Biochemist: The target is a ketosteroid isomerase-like protein from Hephaestia caeni.

Target sequence: MTDTPESMNLLADRFFTAVEAGDIDMIANIYAEDGIIWKSFDEIETTAAQSLAYLAGARGRLRDVKYKNIRRSVFAGGFVQQHRYTCIRRSDGKAFDFPACLVVTVQDNRFVRIEEYYDSTNRKELISGD

Starting nanobody sequence: EVQLVESGGGLVQTGDSLRLSCAASGSISSSALWAWFRQAPGKQRELVARVMSDGSTYYADFAKVRFTISRDTAKQTVYLQMSSLRPEDTAVYYCAVFSSDGAYWGQGTQVTVSS

Predicted starting complex, target first:
């Protein structure tokens, strides 16, 4: 398995495209089974399984999920990505648009750790206010 | 305007210790992640260590035993204490700061470890 910058970019592209599409099967294939997702606003580690359950539920709560203004810096064993996350909440039509930064660790072509840096106010409203 | 300046690099011998410093000018979010990366000639840049806003740390496997990352929030400075240096640690070491608002990189400081 190659660890070239090109292969890392392809893997990252597949992941974010899958999230935009709500393609939970593709996301599950990219997550390592024991993968961990950490978020700066609550500083809680969640498992890949917990993240998949959240994303599956998000398909019913959110529409028009997009990653905009992507800037990515690839390094050996992972990448940093900055973007704006935008979506529309289905329950009330409220639009969300906030900046984020992710640091992703990759082993054997799978995401073993994601660290997400968000503004806590915007993110808390999105995940709790459905 | 944020700028990161690394210092503390140099030429040392196998087994020596070095302490790298990286100071930020301008205002850095208290929730930012501070990190050290390194890049050897002909190789991809690789993560060495990072310290998160809650103070927790994460290290690459090669760094877990020999390197320590720390920060001084009041001085907006991150450190990398390197011990038991080996020739394979020879690289340019880069400081980086990541937040929801952006990513900032230093220009790098050369560390060379002779056998």
């Amino acid at each position: 398995m190659t660890d070239t910058p090109e292969s890392m970019n392809l893997l990252a592209d597949r992941f974010f495209t899958a999230v935009e599409a709500g393609d939970i099967d593709m996301i599950a294939n990219i997550y390592a089974e024991d993968g961990i997702i950490w978020k700066s606003f609550d500083e809680i580690e969640t498992t890949a399984a917990q993240s998949l359950a959240y994303l599956a539920g998000a398909r019913g709560r959110l529409r028009d999920v997009k990653y905009k203004n992507i800037r990515r810096s690839v390094f050996a064993g992972g990448f940093v990505q900055q973007h704006r996350y935008t979506c529309i909440r289905r329950s009330d039509g409220k639009a969300f648009d906030f900046p984020a930064c992710l640091v992703v660790t990759v082993q054997d072509n799978r995401f073993v750790r994601i660290e997400e840096y968000y503004d806590s106010t915007n993110r808390k409203e999105l995940i709790s206010g459905d | 305007e944020v700028q990161l300046v690394e210092s503390g690099g140099g030429l040392v011998q196998t087994g020596d210790s070095l302490r790298l410093s990286c100071a930020a000018s301008g205002s850095i979010s208290s929730s930012a992640l501070w990190a050290w990366f390194r890049q050897a000639p002909g190789k991809q840049r690789e993560l060495v260590a990072r310290v998160m806003s809650d103070g927790s740390t994460y290290y690459a496997d090669f760094a877990k035993v020999r390197f320590t990352i720390s920060r001084d929030t009041a001085k907006q400075t991150v450190y990398l204490q390197m011990s038991s240096l080996r020739p394979e640690d020879t690289a340019v070491y880069y400081c980086a700061v990541f937040s929801s608002d952006g990513a900032y990189w230093g220009q790098g400081t050369q560390v060379t470890v002779s056998s």

Structural biologist: Every structure and binding effect here is a computed guess, presumably reasonable, and none is measured.

Biochemist: The binder's G102, in CDR3, only grazes target Q82. If we introduce G102L, should we expect an improvement?

Structural biologist: No, expect no meaningful change. Binder L102 and S99 make backbone hydrogen bonds to target Q82, and binder R50 meets target V103, but these bring no evident benefit. The starting design remains the parent, the one we build on.

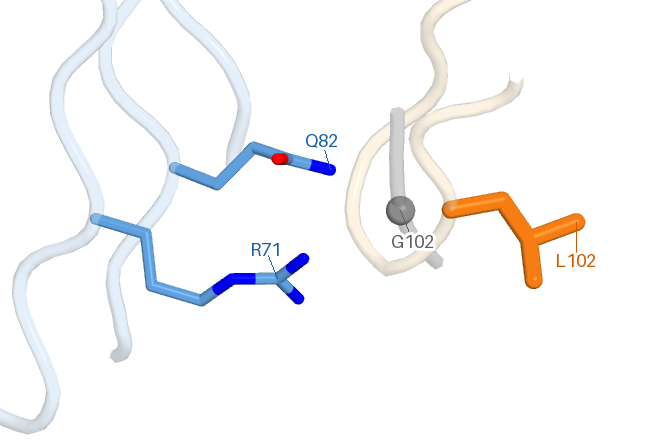
G102L near target R71 and Q82, with the old residue in gray, the new one in orange and target residues in blue. In every panel, a dashed line is a polar contact in that particular model; the text follows the consensus of the predictions, so the two can differ.

Biochemist: In CDR1, S31 brushes target Y117. In CDR2, R50 forms a salt bridge with target E115, close to target R113. True or false: S31R with R50T would impair recognition.

Structural biologist: True, recognition is predicted to suffer, so both are dropped. The variant cannot be placed reliably. Threonine cannot keep the salt bridge, a plausible cause, though S31R may contribute.

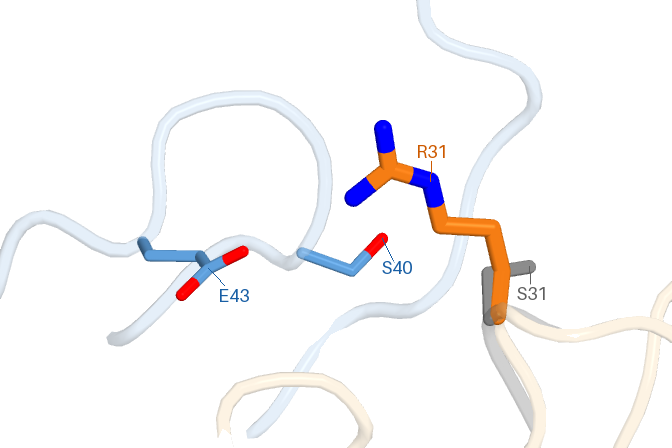
S31R overlaid on the parent's pose, with target S40 and E43.

Biochemist: CDR3's S100 rests against target P99 and Y118, while G102 skims target Q82. Does S100R with G102Y affect binding?

Structural biologist: It doesn't appear to in the predictions, and the parent stays. R100 contacts target P99 and A100 and forms a salt bridge with target D119, while the Y102 backbone hydrogen-bonds to target Q82. Added contacts need not make a better design.

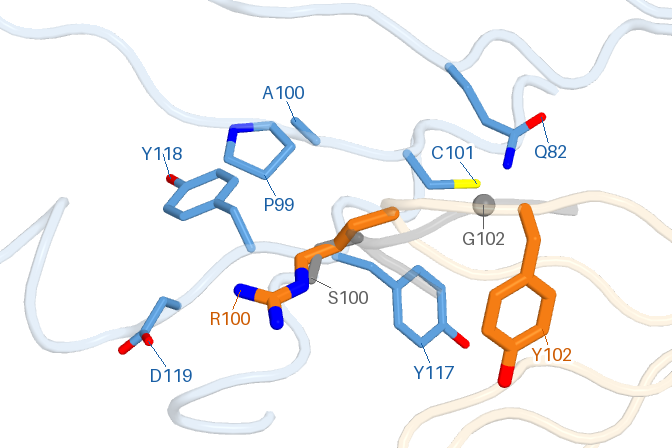
S100R and G102Y, with target Q82, P99, A100 and D119.

Biochemist: CDR2's S53 lightly touches target W38 and E43, and CDR3's D101 has no lasting partner. Is S53K with D101S affinity-enhancing, affinity-reducing or neutral?

Structural biologist: Strongly enhancing, by prediction, and this becomes the parent. K53 forms a salt bridge with target E43, while S101 still has no steady contact. Lysine may offset the repulsion between binder D54 and target E43, but removing the aspartate could help too, so neither mutation gets sole credit.

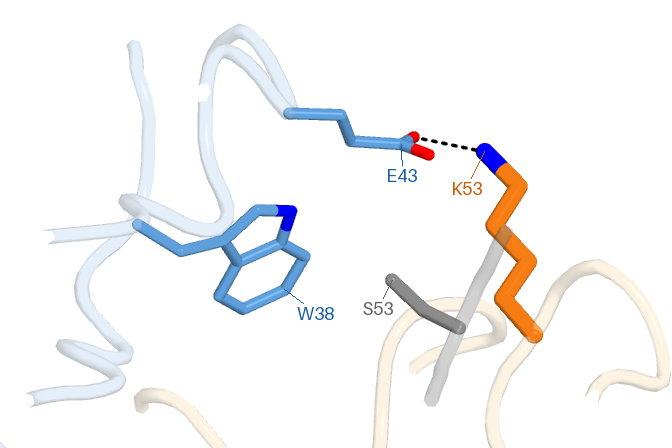
S53K with target W38 and E43.

Biochemist: In this parent, S100 lies against target Y118. Should we expect S100R alone to improve the binder?

Structural biologist: No, expect a steep decline, so serine stays. No dependable binding arrangement emerges. Arginine is tolerated alongside G102Y in the starting design, so its effect seems to depend on context; perhaps binder D101 balances its charge there.

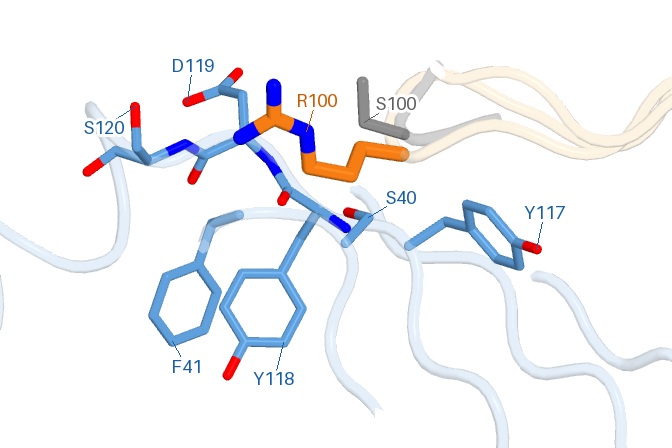
S100R overlaid on the parent's pose, with target F41, Y117, Y118 and D119.

Biochemist: Take the same serine beside target Y118. S100F would impair recognition: true?

Structural biologist: True, and severely in the model, so it is not kept. F100 lies against target Y117 and Y118, and binder K53 gains packing with target E43. Those contacts don't explain the loss, though the ring may be awkward for the loop to accommodate.

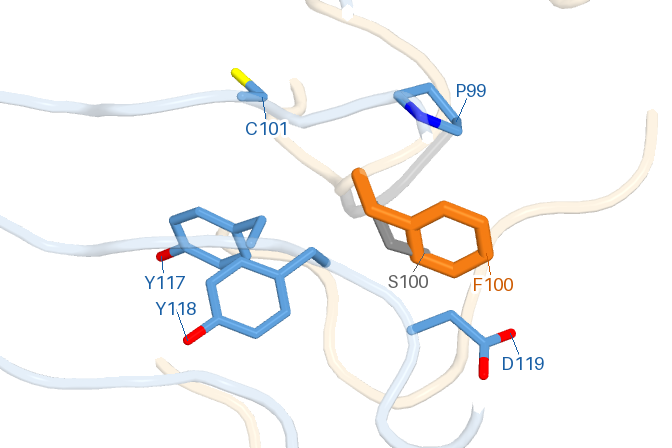
S100F with target P99, Y117 and Y118.

Biochemist: CDR3's S99 just reaches target C101 and Y117, next to S100 on target Y118. Tell me whether S99T with S100R affects binding.

Structural biologist: It seems to: predicted binding weakens greatly, and the parent stands. The placement is too uncertain to read contacts from. S100R alone is already damaging in this parent, and threonine doesn't rescue it.

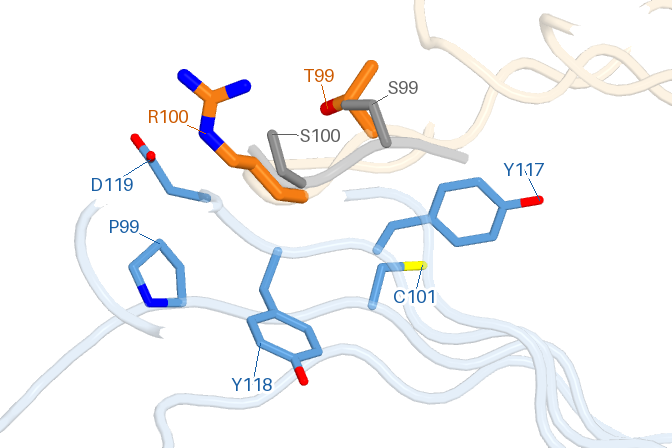
S99T and S100R, with target C101, Y117, Y118 and D119.

Biochemist: CDR1's L33 leans on target Y117, and G102 grazes target Q82 and C101. How would you categorise the effect of L33I with G102L on affinity?

Structural biologist: Sharply reducing, as computed, so neither is retained. The complex is poorly defined. Since G102L is neutral in the starting design, I suspect isoleucine, whose branch near the backbone may fit the tyrosine badly, but the trial doesn't isolate it.

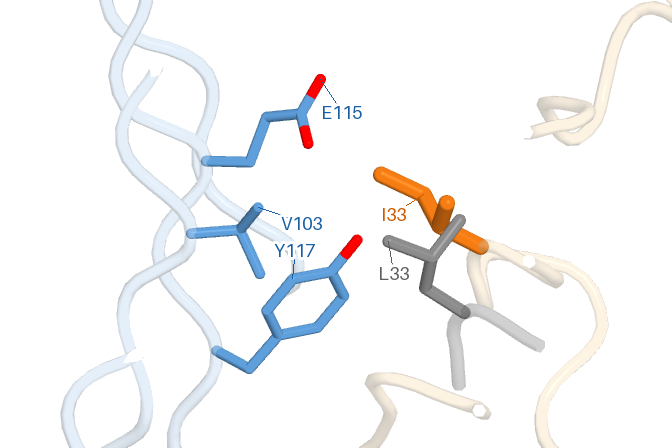
L33I with target V103, E115 and Y117.

Biochemist: Binder R50 pairs with target E115, and CDR3's F98 covers target V80, C101 and V103. Should R50S with F98A improve the binder?

Structural biologist: No, expect a large decline, leaving the parent unchanged. The model finds no convincing way to seat this variant. It probably suffers from giving up both a charge pair and hydrophobic coverage, in unknown proportions.

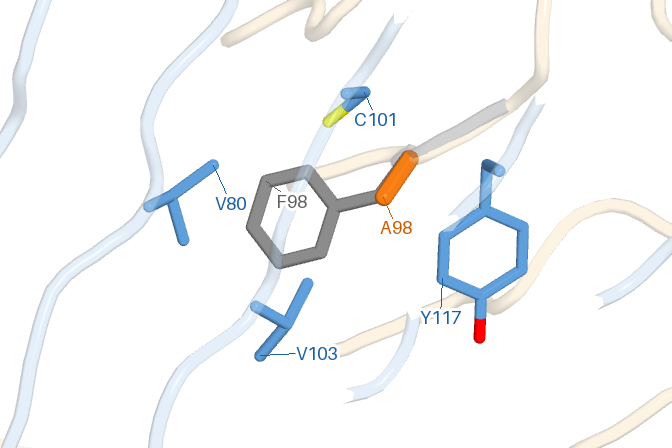
F98A overlaid on the parent's pose, with target V80, C101, V103 and Y117.

Biochemist: Suppose I say that S100Y, replacing the serine against target Y118, would impair recognition. Is that true?

Structural biologist: True, modelled recognition is far poorer, and serine stays. Y100 touches target Y117, Y118 and D119, which doesn't account for the decline. Together with phenylalanine and arginine, it suggests that this parent tolerates bulk poorly here.

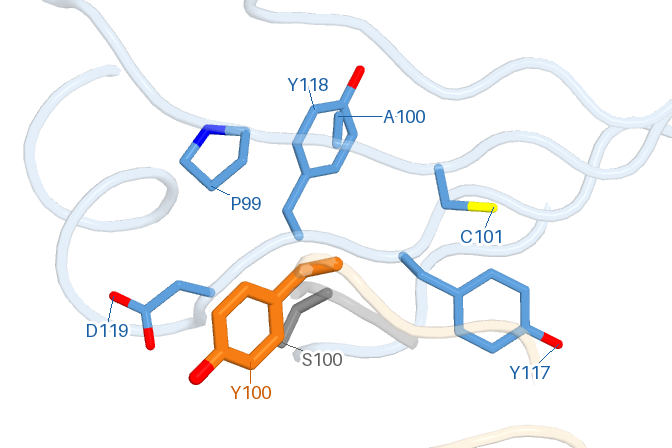
S100Y with target Y117, Y118 and D119.

Biochemist: CDR2's M52 sits against target W38. Does M52V change how the binder binds?

Structural biologist: It seems to: binding is predicted to be much weaker, so methionine stays. No trustworthy pose emerges. The long, flexible methionine can mould itself to a tryptophan ring, and short, branched valine probably cannot reach as well.

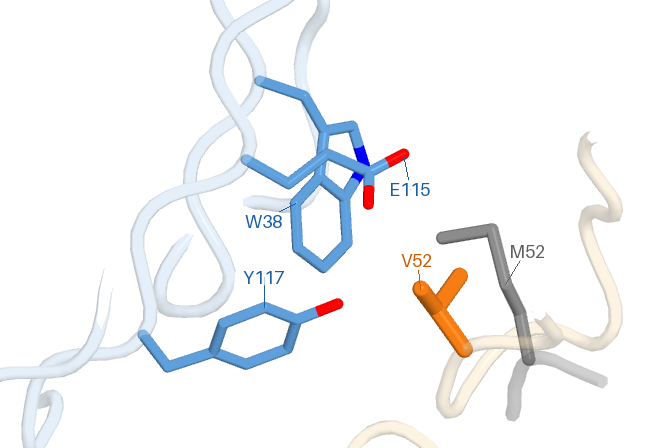
M52V with target W38, E115 and Y117.

Biochemist: With L33 on target Y117 and G102 skimming target Q82 and C101, categorise L33I with G102A: enhancing, reducing or neutral?

Structural biologist: Strongly reducing for predicted affinity, and both are discarded. Again the binder's position is unresolved. A smaller residue at 102 doesn't help, which adds suspicion to L33I, although this parent might also need glycine's flexibility.

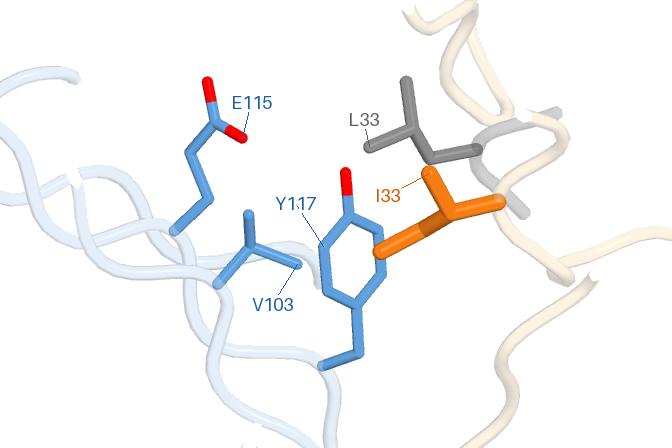
L33I beside target V103, E115 and Y117.

Biochemist: Binder F98 contacts target V80, C101 and V103. If we introduce F98I, should we expect an improvement?

Structural biologist: Yes, improvement is expected, and this becomes the parent. I98 nestles against target V103 and Y117. Binder R45 gains contact with target F75 and binder W105 with target V80, while the backbone of binder A103 hydrogen-bonds to target Q82. A smaller hydrophobic residue may let its surroundings settle closer. The gain comes despite losing the salt bridge from binder K53 to target E43.

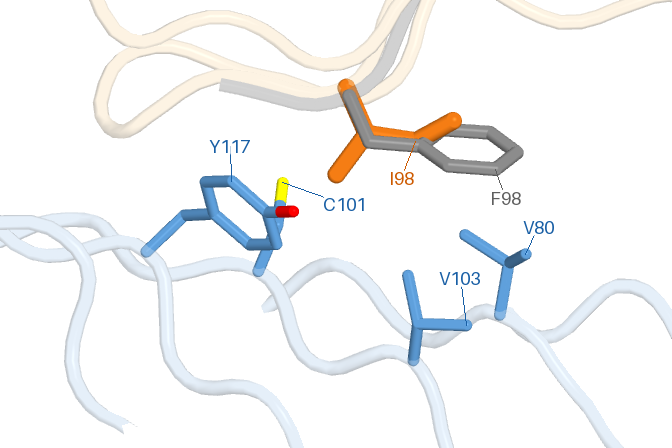
F98I with target V80, C101, V103 and Y117.

Biochemist: Binder L33 still meets target Y117, and S100 meets target Y118. True or false: L33M with S100D would impair recognition.

Structural biologist: False; recognition is predicted to improve, and both join the parent. M33 and D100 keep those same partners, with D100 also near the like-charged target D119, so the contacts offer no clear explanation. Flexible methionine may fit the tyrosine better, and aspartate is fairly compact, but their contributions can't be separated.

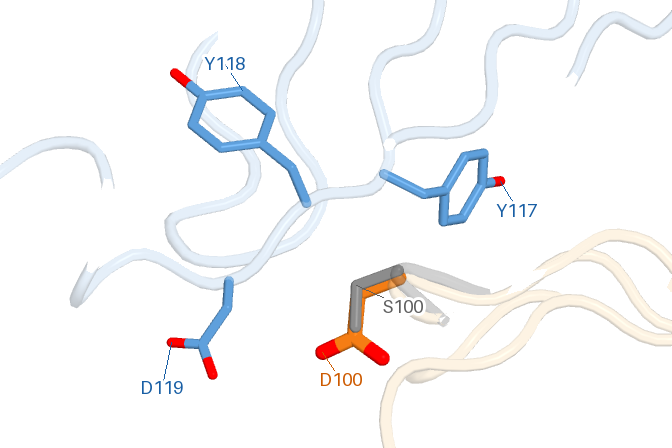
S100D with target Y117, Y118 and D119.

Biochemist: Binder S31 makes glancing contact with target S40 and Y117. Tell me whether S31T affects binding.

Structural biologist: It doesn't appear to in the model, so the parent holds. T31 brushes the same residues, and framework Q44 gains a hydrogen bond to the backbone of target A76. The added methyl group probably has little to do at the interface's edge.

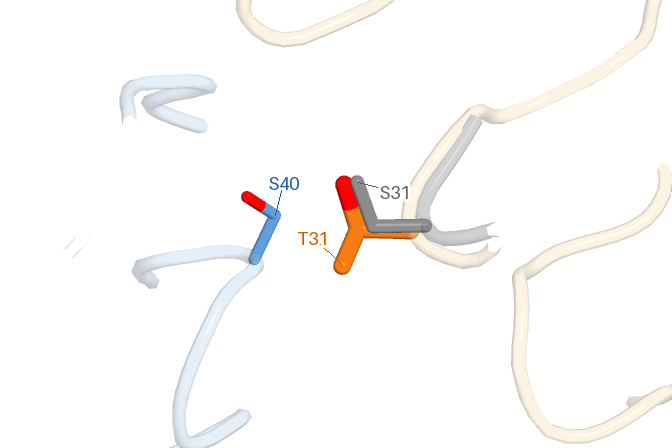
S31T with target S40.

Biochemist: Binder R50 bridges to target E115 near target R113, and D100 touches target Y118 near target D119. Which affinity category fits R50G with D100A?

Structural biologist: Affinity-reducing, by a wide predicted margin, so neither is adopted. There is no reliable complex to inspect. Every variant that replaces R50 declines, which points to its salt bridge, though each carries a second mutation.

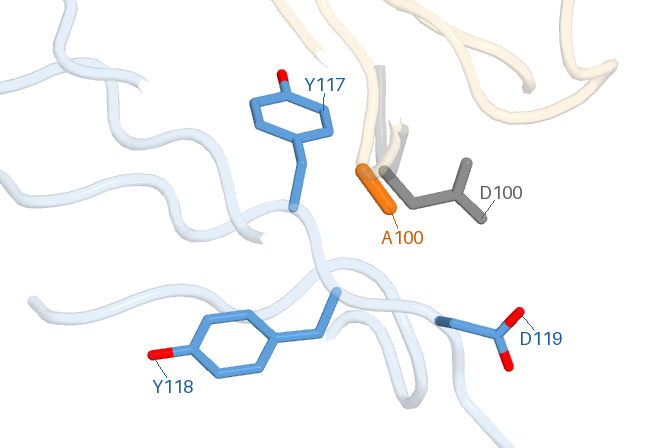
D100A with target Y117, Y118 and D119.

Biochemist: Binder S31 grazes target S40 and Y117, and binder S101 just reaches target P99. Should we expect S31G with S101L to improve the binder?

Structural biologist: No, expect no meaningful change, and the parent is retained. G31 keeps the same faint contacts, and L101 finds no consistent partner. Both positions appear peripheral.

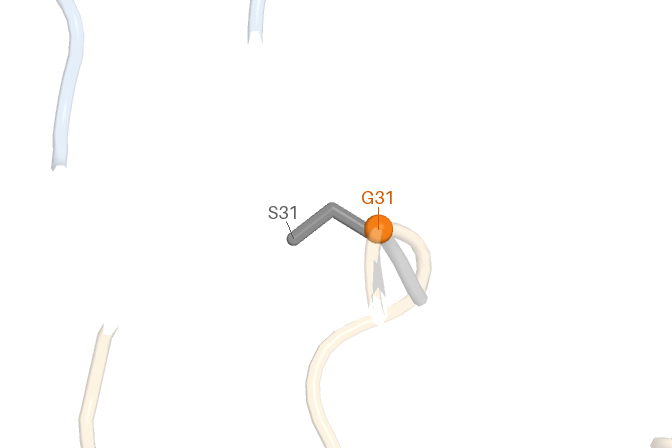
S31G, with no target residue close enough to be drawn.

Biochemist: Which design is best overall?

Structural biologist: The one carrying L33M, S53K, F98I, S100D and D101S. It is predicted to bind far better than the starting design, with a confidently modelled interface.

Final sequence: EVQLVESGGGLVQTGDSLRLSCAASGSISSSAMWAWFRQAPGKQRELVARVMKDGSTYYADFAKVRFTISRDTAKQTVYLQMSSLRPEDTAVYYCAVISDSGAYWGQGTQVTVSS

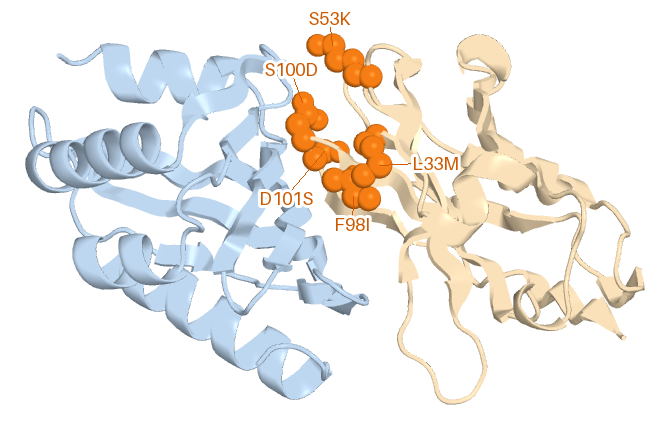
The whole final complex, with the target in pale blue, the binder in pale orange and side chains that differ from the start as orange spheres.

Biochemist: What does this target want from a binder?

Structural biologist: The predictions favor hydrophobic side chains of the appropriate shape: methionine at 52 against target W38, methionine or leucine at 33 against target Y117, and isoleucine in preference to phenylalanine at 98, over target V80, V103 and Y117. They also favor positive residues facing the target's glutamates, with R50 paired to target E115 and K53 beside target E43, although the latter ends up as a packing contact.

The framework shares the interface. Binder F37 and R45 rest on target F75, Q44 and R45 engage target A76, and W105 meets target S73 and V80. These positions are never varied, so their preferences are unknown.

At binder position 100, the predictions favor compact serine or aspartate, and disfavor arginine, phenylalanine and tyrosine once K53 and S101 are present. They also argue against valine at 52 and, less certainly because the mutations come in pairs, against replacing R50, isoleucine at 33 and alanine at 98. Small substitutions at 31 and bulkier residues at 102 show no predicted benefit.